The target is a RidA family protein from Bacillota.

Target sequence: MKQSRNPQTVHPPLAHYVHQIEINQPTKILMLSGQVGMTLEKEIPTEASAQLEQALLNIKANLDAANLDVADITKVTIYVTEPIDASIRSTILNDFFGSHTPCMTYLQIQALANPALKVEIDTVVYK

Starting minibinder sequence: SAKEEYLDRLLARAIRLRDRIEATRAAAPTDPEARARYRSSRSMFRLVARFIRIRKRFARAAGVDLSEFRRRVREELGRFLDENGEEKEV

Predicted structure:
């Protein structure tokens, strides 16, 4: 069972996420390697926001392979190497997660392993 | 342009998902394996359609001419999407 909480003794969330998800007796745990903004054909879109979308599509494909849903995503950590406009980022993430609010960390970092890559997402899934 | 190339890639993926939905739809009510593929393909199609809508909105705001892209979407996906780019009920 999963329980989401925003303790009133902590500032409200700053975006579409929840402070904590408590997990008791999960029936399935899925750990993903970091997902990057690369297509099956190994193409990397130029814009960081397009790489964000592609990384999310790759996460969805991994979930489908494990018979899990976006609502089962418990934590994401999103690494970007350059700024993405906050309005664009927010729209993309809200459309991907819908009514689900995962735990989320969003960071700008200096580089990823391949200089053409601008987004990587680490994902933890509990059912 | 890079914006147009990405839109074309999203459209190509949506077309492949359309084909997968059609290929599994008839068997889905009675075959659990076909049903799983059908539901997964519909779920992914809906997400790709949402990303197409996002990209169309930002491209239009940037002054990109989307006339040809919109024509291709109507031609390829008109049975699956309404005029706002939302998945039709099937």
């Amino acid at each position: 069972m999963k329980q989401s909480r925003n303790p009133q003794t902590v500032h409200p969330p700053l975006a579409h996420y929840v402070h904590q998800i408590e997990i008791n007796q999960p029936t399935k745990i899925l750990m993903l390697s970091g997902q990057v903004g690369m297509t099956l054909e190994k193409e990397i879109p130029t814009e960081a926001s397009a790489q964000l979308e592609q990384a999310l599509l790759n996460i969805k494909a991994n979930l489908d392979a494990a018979n899990l849903d976006v609502a089962d995503i418990t934590k994401v950590t999103i690494y970007v190497t350059e700024p993405i406009d906050a309005s664009i980022r927010s729209t993309i993430l809200n459309d991907f997660f819908g009514s689900h609010t995962p735990c989320m960390t969003y960071l700008q970092i200096q580089a990823l392993a391949n200089p053409a890559l601008k987004v990587e997402i680490d994902t933890v899934v509990y059912k | 342009s890079a914006k147009e190339e990405y839109l074309d890639r999203l459209l190509a993926r949506a077309i492949r998902l359309r084909d997968r939905i059609e290929a599994t739809r008839a068997a889905a009510p009675t075959d659990p394996e076909a049903r799983a593929r059908y539901r997964s393909s519909r779920s992914m199609f809906r997400l790709v359609a949402r990303f197409i809508r996002i990209r169309k909105r930002f491209a239009r705001a940037a002054g990109v001419d989307l006339s040809e892209f919109r024509r291709r979407v109507r031609e390829e996906l008109g049975r699956f999407l309404d005029e706002n780019g939302e998945e039709k009920e099937v």

Every structure here is predicted, and every verdict on binding is computed from those models rather than measured.

## Round 1: E68D

The binder's E68, in helix 3, has no steady contact with the target. Can shortening it with E68D matter?

It can: the variant is predicted to bind more tightly and becomes the parent sequence. D68 finds no steady partner either, so the contacts don't explain the gain.

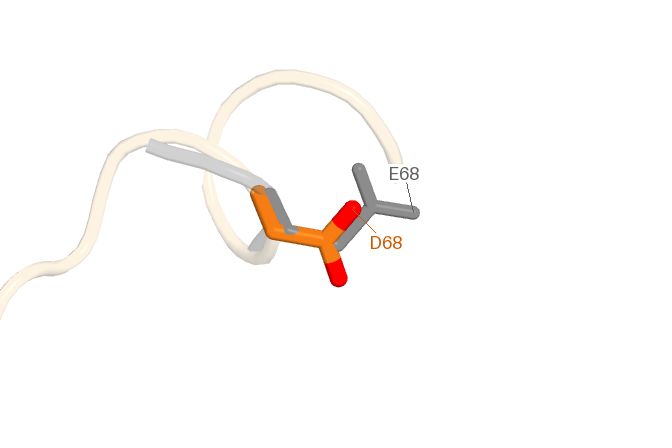
E68D, with the old side chain gray and the new one orange; target residues, otherwise blue, are too distant to draw. Here and below, any dashes link polar atoms that lie close in one sampled model; the description keeps to bonds found in a majority of the models.

## Round 2: Y6K

In binder helix 1, Y6 rests against the target's P45, A50 and E53, hydrogen-bonding to E53 and the A50 backbone. What does Y6K do?

Predicted binding is far weaker, with no reliable placement of the binder. Despite the acidic neighborhood, lysine probably cannot replace the ring's broad packing surface.

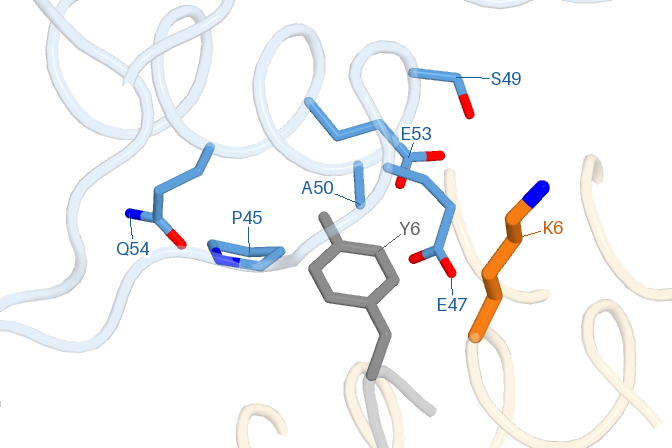
Y6K beside target residues including P45, A50 and E53.

## Round 3: F51K

F51, in binder helix 2, nestles among the target's E53, L56, L57 and I92. How does F51K fare?

It is predicted to bind far more weakly, and no convincing complex emerges. Burying a charge in this largely hydrophobic patch is probably costly.

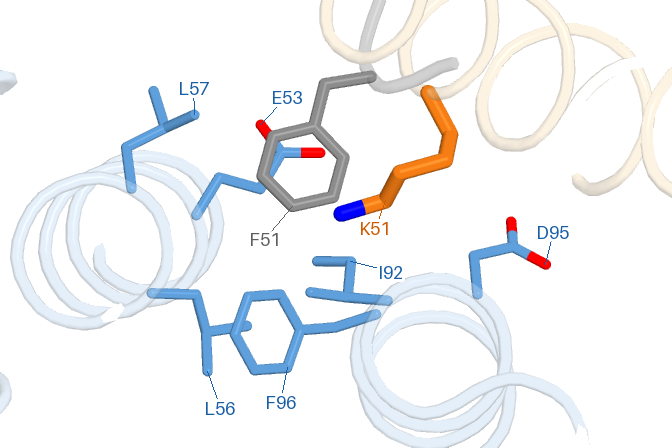
F51K with the target's E53, L56, L57 and I92.

## Round 4: F51S

What if F51S offers that same target patch a small, uncharged side chain in place of the ring?

Again, binding is predicted to be far weaker, and the binder's position is uncertain. Serine adds no charge, so losing hydrophobic bulk seems damaging in itself.

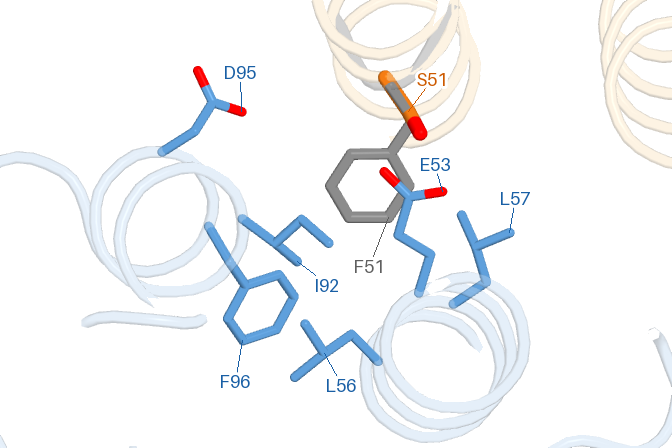
F51S overlaid on the parent pose, near target L56, L57 and I92.

## Round 5: M44R

M44, in binder helix 2, lies against the target's K60 and A61. What follows from M44R?

Predicted binding is about the same, and the parent sequence keeps methionine. Arginine only grazes the target's L57, A61 and D64; contacts gained and lost elsewhere may balance out.

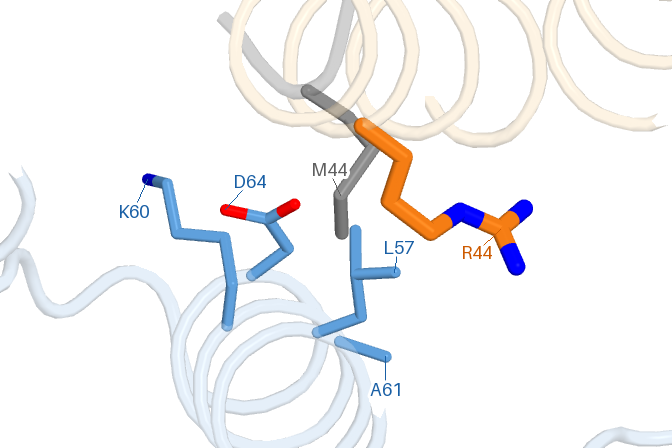
M44R with the target's L57, K60, A61 and D64.

## Round 6: R16D

R16, in binder helix 1, forms a salt bridge with the target's E41. What happens when R16D reverses its charge?

The variant is predicted to bind more weakly. Aspartate makes no lasting target contact, and may be repelled by the glutamate that attracted arginine.

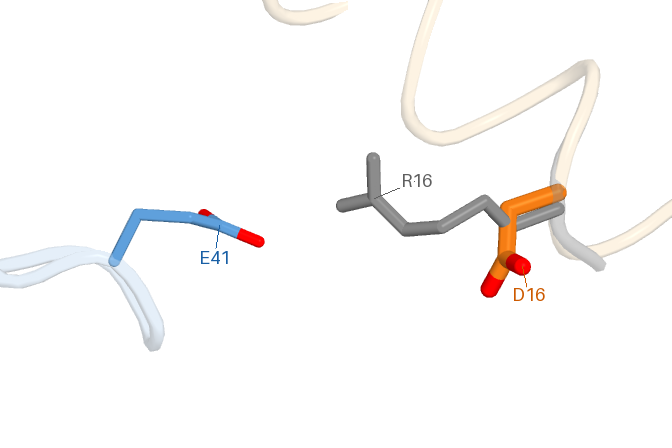
R16D beside the target's E41.

## Round 7: R13A

A turn away, the binder's R13 leans on the target's L57. Does trimming it with R13A make a difference?

Yes, modelled binding weakens. Alanine falls short of the target, suggesting that arginine's long hydrocarbon stem provides useful packing.

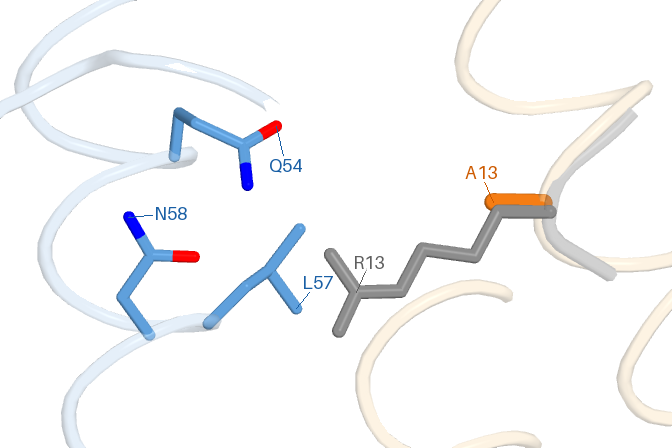
R13A with the target's Q54, L57 and N58.

## Round 8: M44Y

The binder's M44 still meets the target's K60 and A61. How does an aromatic substitution, M44Y, compare?

It is predicted to bind far more weakly, without a dependable docking arrangement. Since arginine is tolerated, this site may accommodate flexible chains but not a rigid ring.

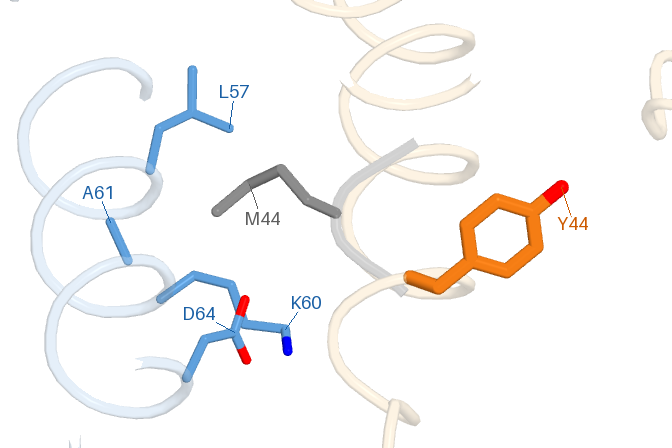
M44Y overlaid on the parent pose, near target K60 and A61.

## Round 9: F51I

Can F51I, a hydrophobic substitution, reproduce the binder ring's fit against the target's E53, L56, L57 and I92?

Only partly, and predicted binding is weaker. Isoleucine retains E53 and L57 but misses L56 and I92, so reach apparently matters alongside hydrophobicity.

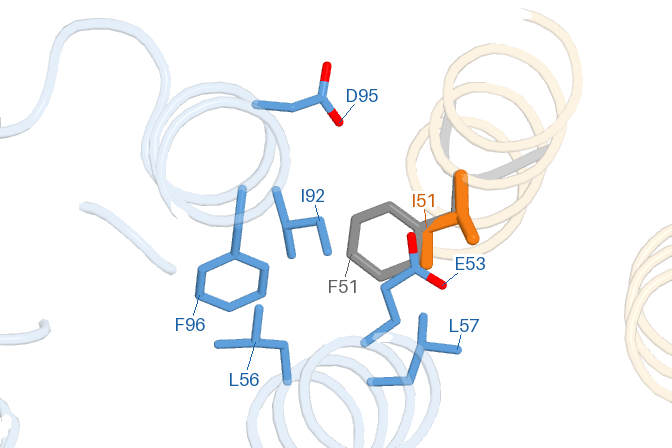
F51I among the target's E53, L56, L57 and I92.

## Round 10: R55K

R55, in binder helix 2, forms salt bridges with the target's E47 and E53, hydrogen-bonds to S49, and presses against S49 and A50. What does R55K change?

Computed binding is essentially unchanged, and arginine stays. Lysine loses the target's E47 but keeps S49, A50 and the E53 salt bridge, which may be enough.

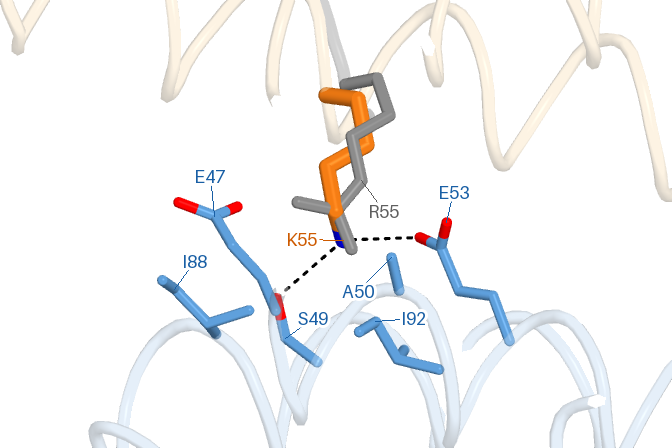
R55K with the target's E47, S49, A50 and E53.

## Round 11: R9Y

R9, in binder helix 1, lies along the target's E43 and forms a salt bridge with it. What comes of R9Y?

This design is predicted to bind more tightly and becomes the parent sequence. Tyrosine settles against the target's T39 and Q54, hydrogen-bonding to Q54. That fit probably outweighs a salt bridge competing with water.

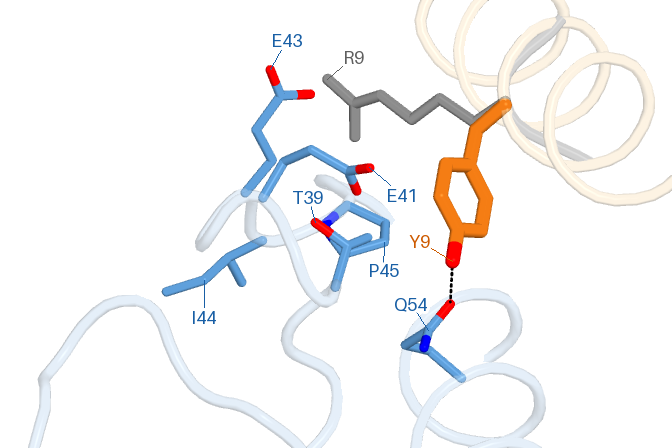
R9Y near target residues including T39, E43 and Q54.

## Round 12: N84D

N84 sits in a binder loop, without a steady target partner. Does N84D have any effect?

It does: the prediction is weaker binding. Aspartate also stays clear of the target, leaving the result unexplained by contacts.

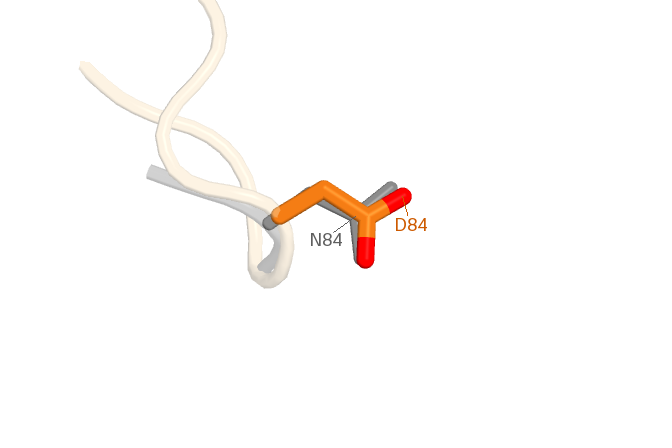
N84D, with no target residue near enough to draw.

## Round 13: K3R

K3, early in binder helix 1, makes a salt bridge with the target's E47. How does K3R, which keeps the charge, perform?

It is expected to bind more weakly. Arginine holds no stable target contact, suggesting that this pairing depends on geometry as well as charge.

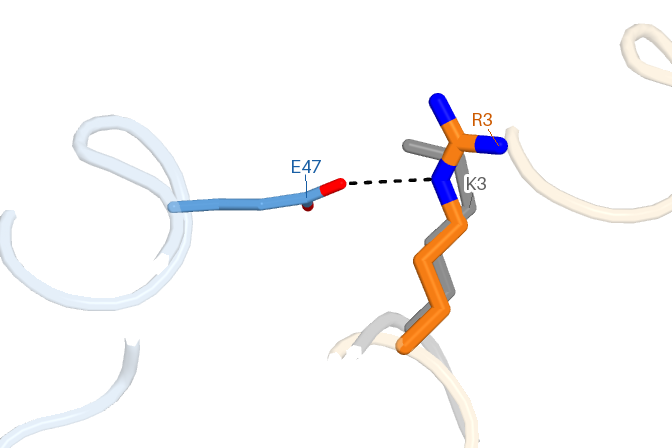
K3R beside the target's E47.

## Round 14: F58L

F58, in binder helix 2, touches the target's S87, I88 and T91. Where does F58L lead?

Predicted binding tightens, and the substitution joins the parent sequence. Leucine touches only I88, while the binder's R50 trades its salt bridge with target D95 for a hydrogen bond to that residue's backbone. The smaller side chain may let the helix seat better, though the contacts alone don't establish why.

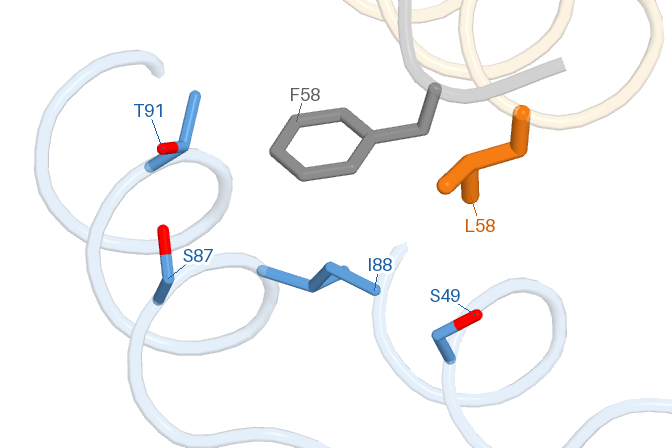
F58L with the target's S49, S87, I88 and T91.

## Round 15: V48M

V48, in binder helix 2, just brushes the target's L57. What does the longer reach of V48M bring?

The variant is predicted to bind more weakly. Methionine does pack against L57, but the binder's K3 loses target E47 and its Y6 loses target P45. The added bulk may shift helix 1, at a cost that new hydrogen bonds there don't repay.

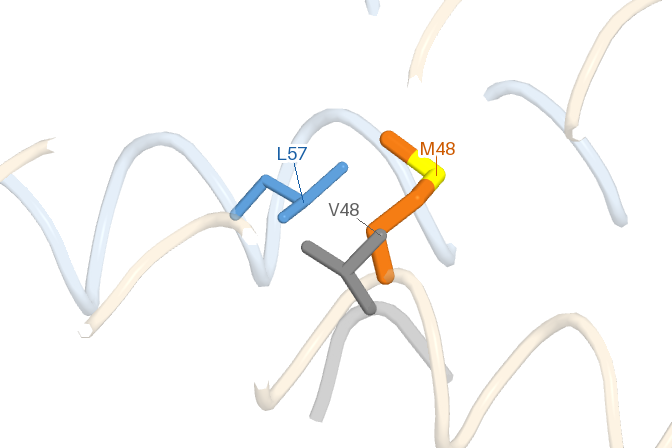
V48M beside the target's L57.

## Round 16: R55L

The binder's R55 still pairs with the target's E47 and E53 and contacts S49 and A50. What if R55L makes it hydrophobic?

Modelled binding becomes far weaker, with no trustworthy bound arrangement. Given that lysine is tolerated, positive charge and hydrogen bonding are probably what this site needs.

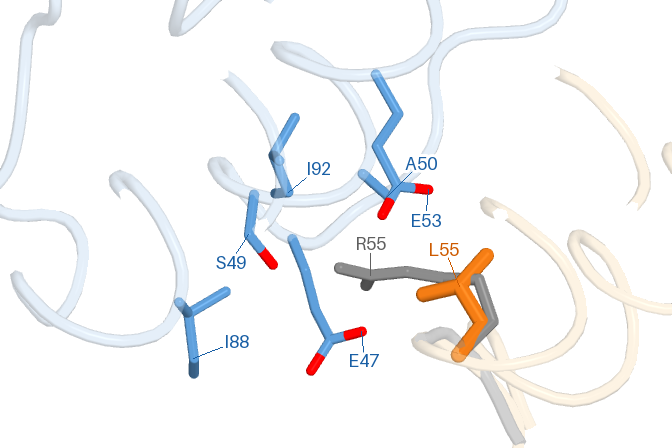
R55L overlaid on the parent pose, near target E47, S49 and E53.

## Round 17: F51K

The binder's F51 remains against the target's E53, L56, L57 and I92. With Y9 and L58 now in the parent sequence, does F51K behave differently?

No, it is again predicted to bind far more weakly and cannot be placed reliably. The intervening substitutions apparently cannot compensate for losing this hydrophobic anchor.

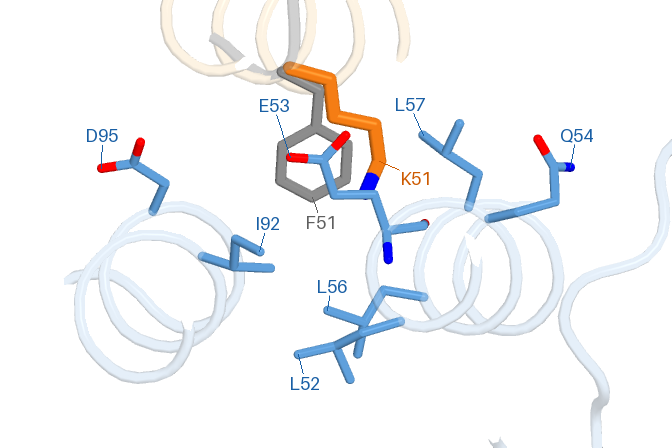
F51K overlaid on the parent pose, near target E53, L56, L57 and I92.

## Round 18: Y6M

The binder's Y6 now rests on the target's P45 and A50 and hydrogen-bonds to Q54. How does the flexible, nonpolar substitution Y6M do?

Far weaker binding is predicted. Methionine touches the target's E47 and A50 but loses P45 and Q54, and the binder's K3 loses its salt bridge. Together with Y6K, this suggests a need for tyrosine's ring, its hydroxyl, or both.

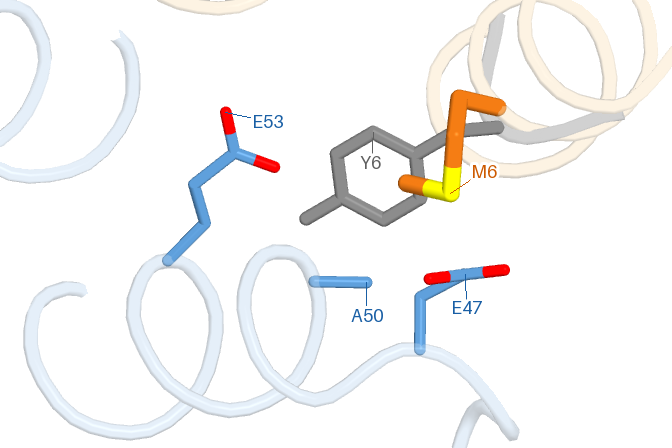
Y6M, with the parent overlaid on the new pose, near target E47, A50 and E53.

## What this target wants

The best design carries E68D, R9Y and F58L, and is predicted to bind far more tightly than the starting design.

Final sequence: SAKEEYLDYLLARAIRLRDRIEATRAAAPTDPEARARYRSSRSMFRLVARFIRIRKRLARAAGVDLSDFRRRVREELGRFLDENGEEKEV

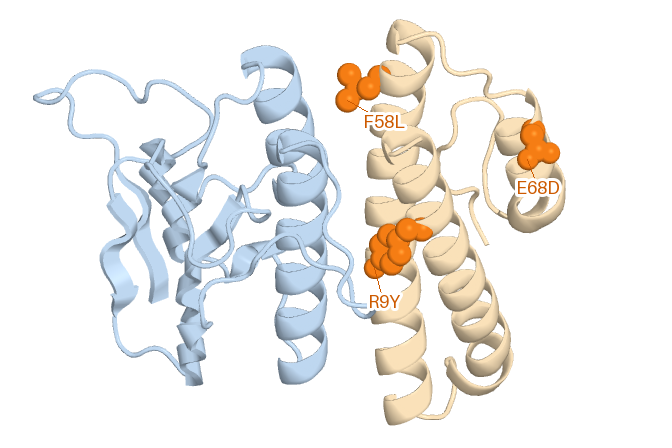
The final complex, with the target pale blue, the binder pale orange and the substituted side chains as orange spheres.

On binder helix 2, the predictions favor phenylalanine at 51 to fill the target's L56, L57 and I92 patch, and arginine or lysine at 55 to meet its S49 and E53. They also favor a flexible chain at 44, and leucine over phenylalanine at 58, beside target I88.

On helix 1, they favor tyrosines at 6 and 9, against the target's P45 and A50 and its T39 and Q54, respectively. Lysine suits position 3, opposite target E47, and the arginines at 13 and 16 fare better than the replacements tried.

The predictions argue against polar or smaller residues at binder position 51, leucine at 55, tyrosine at 44, methionine at 48, aspartate at 84 and removing the ring at 6. Overall, they favor matching each site's shape and charge over simply adding contacts.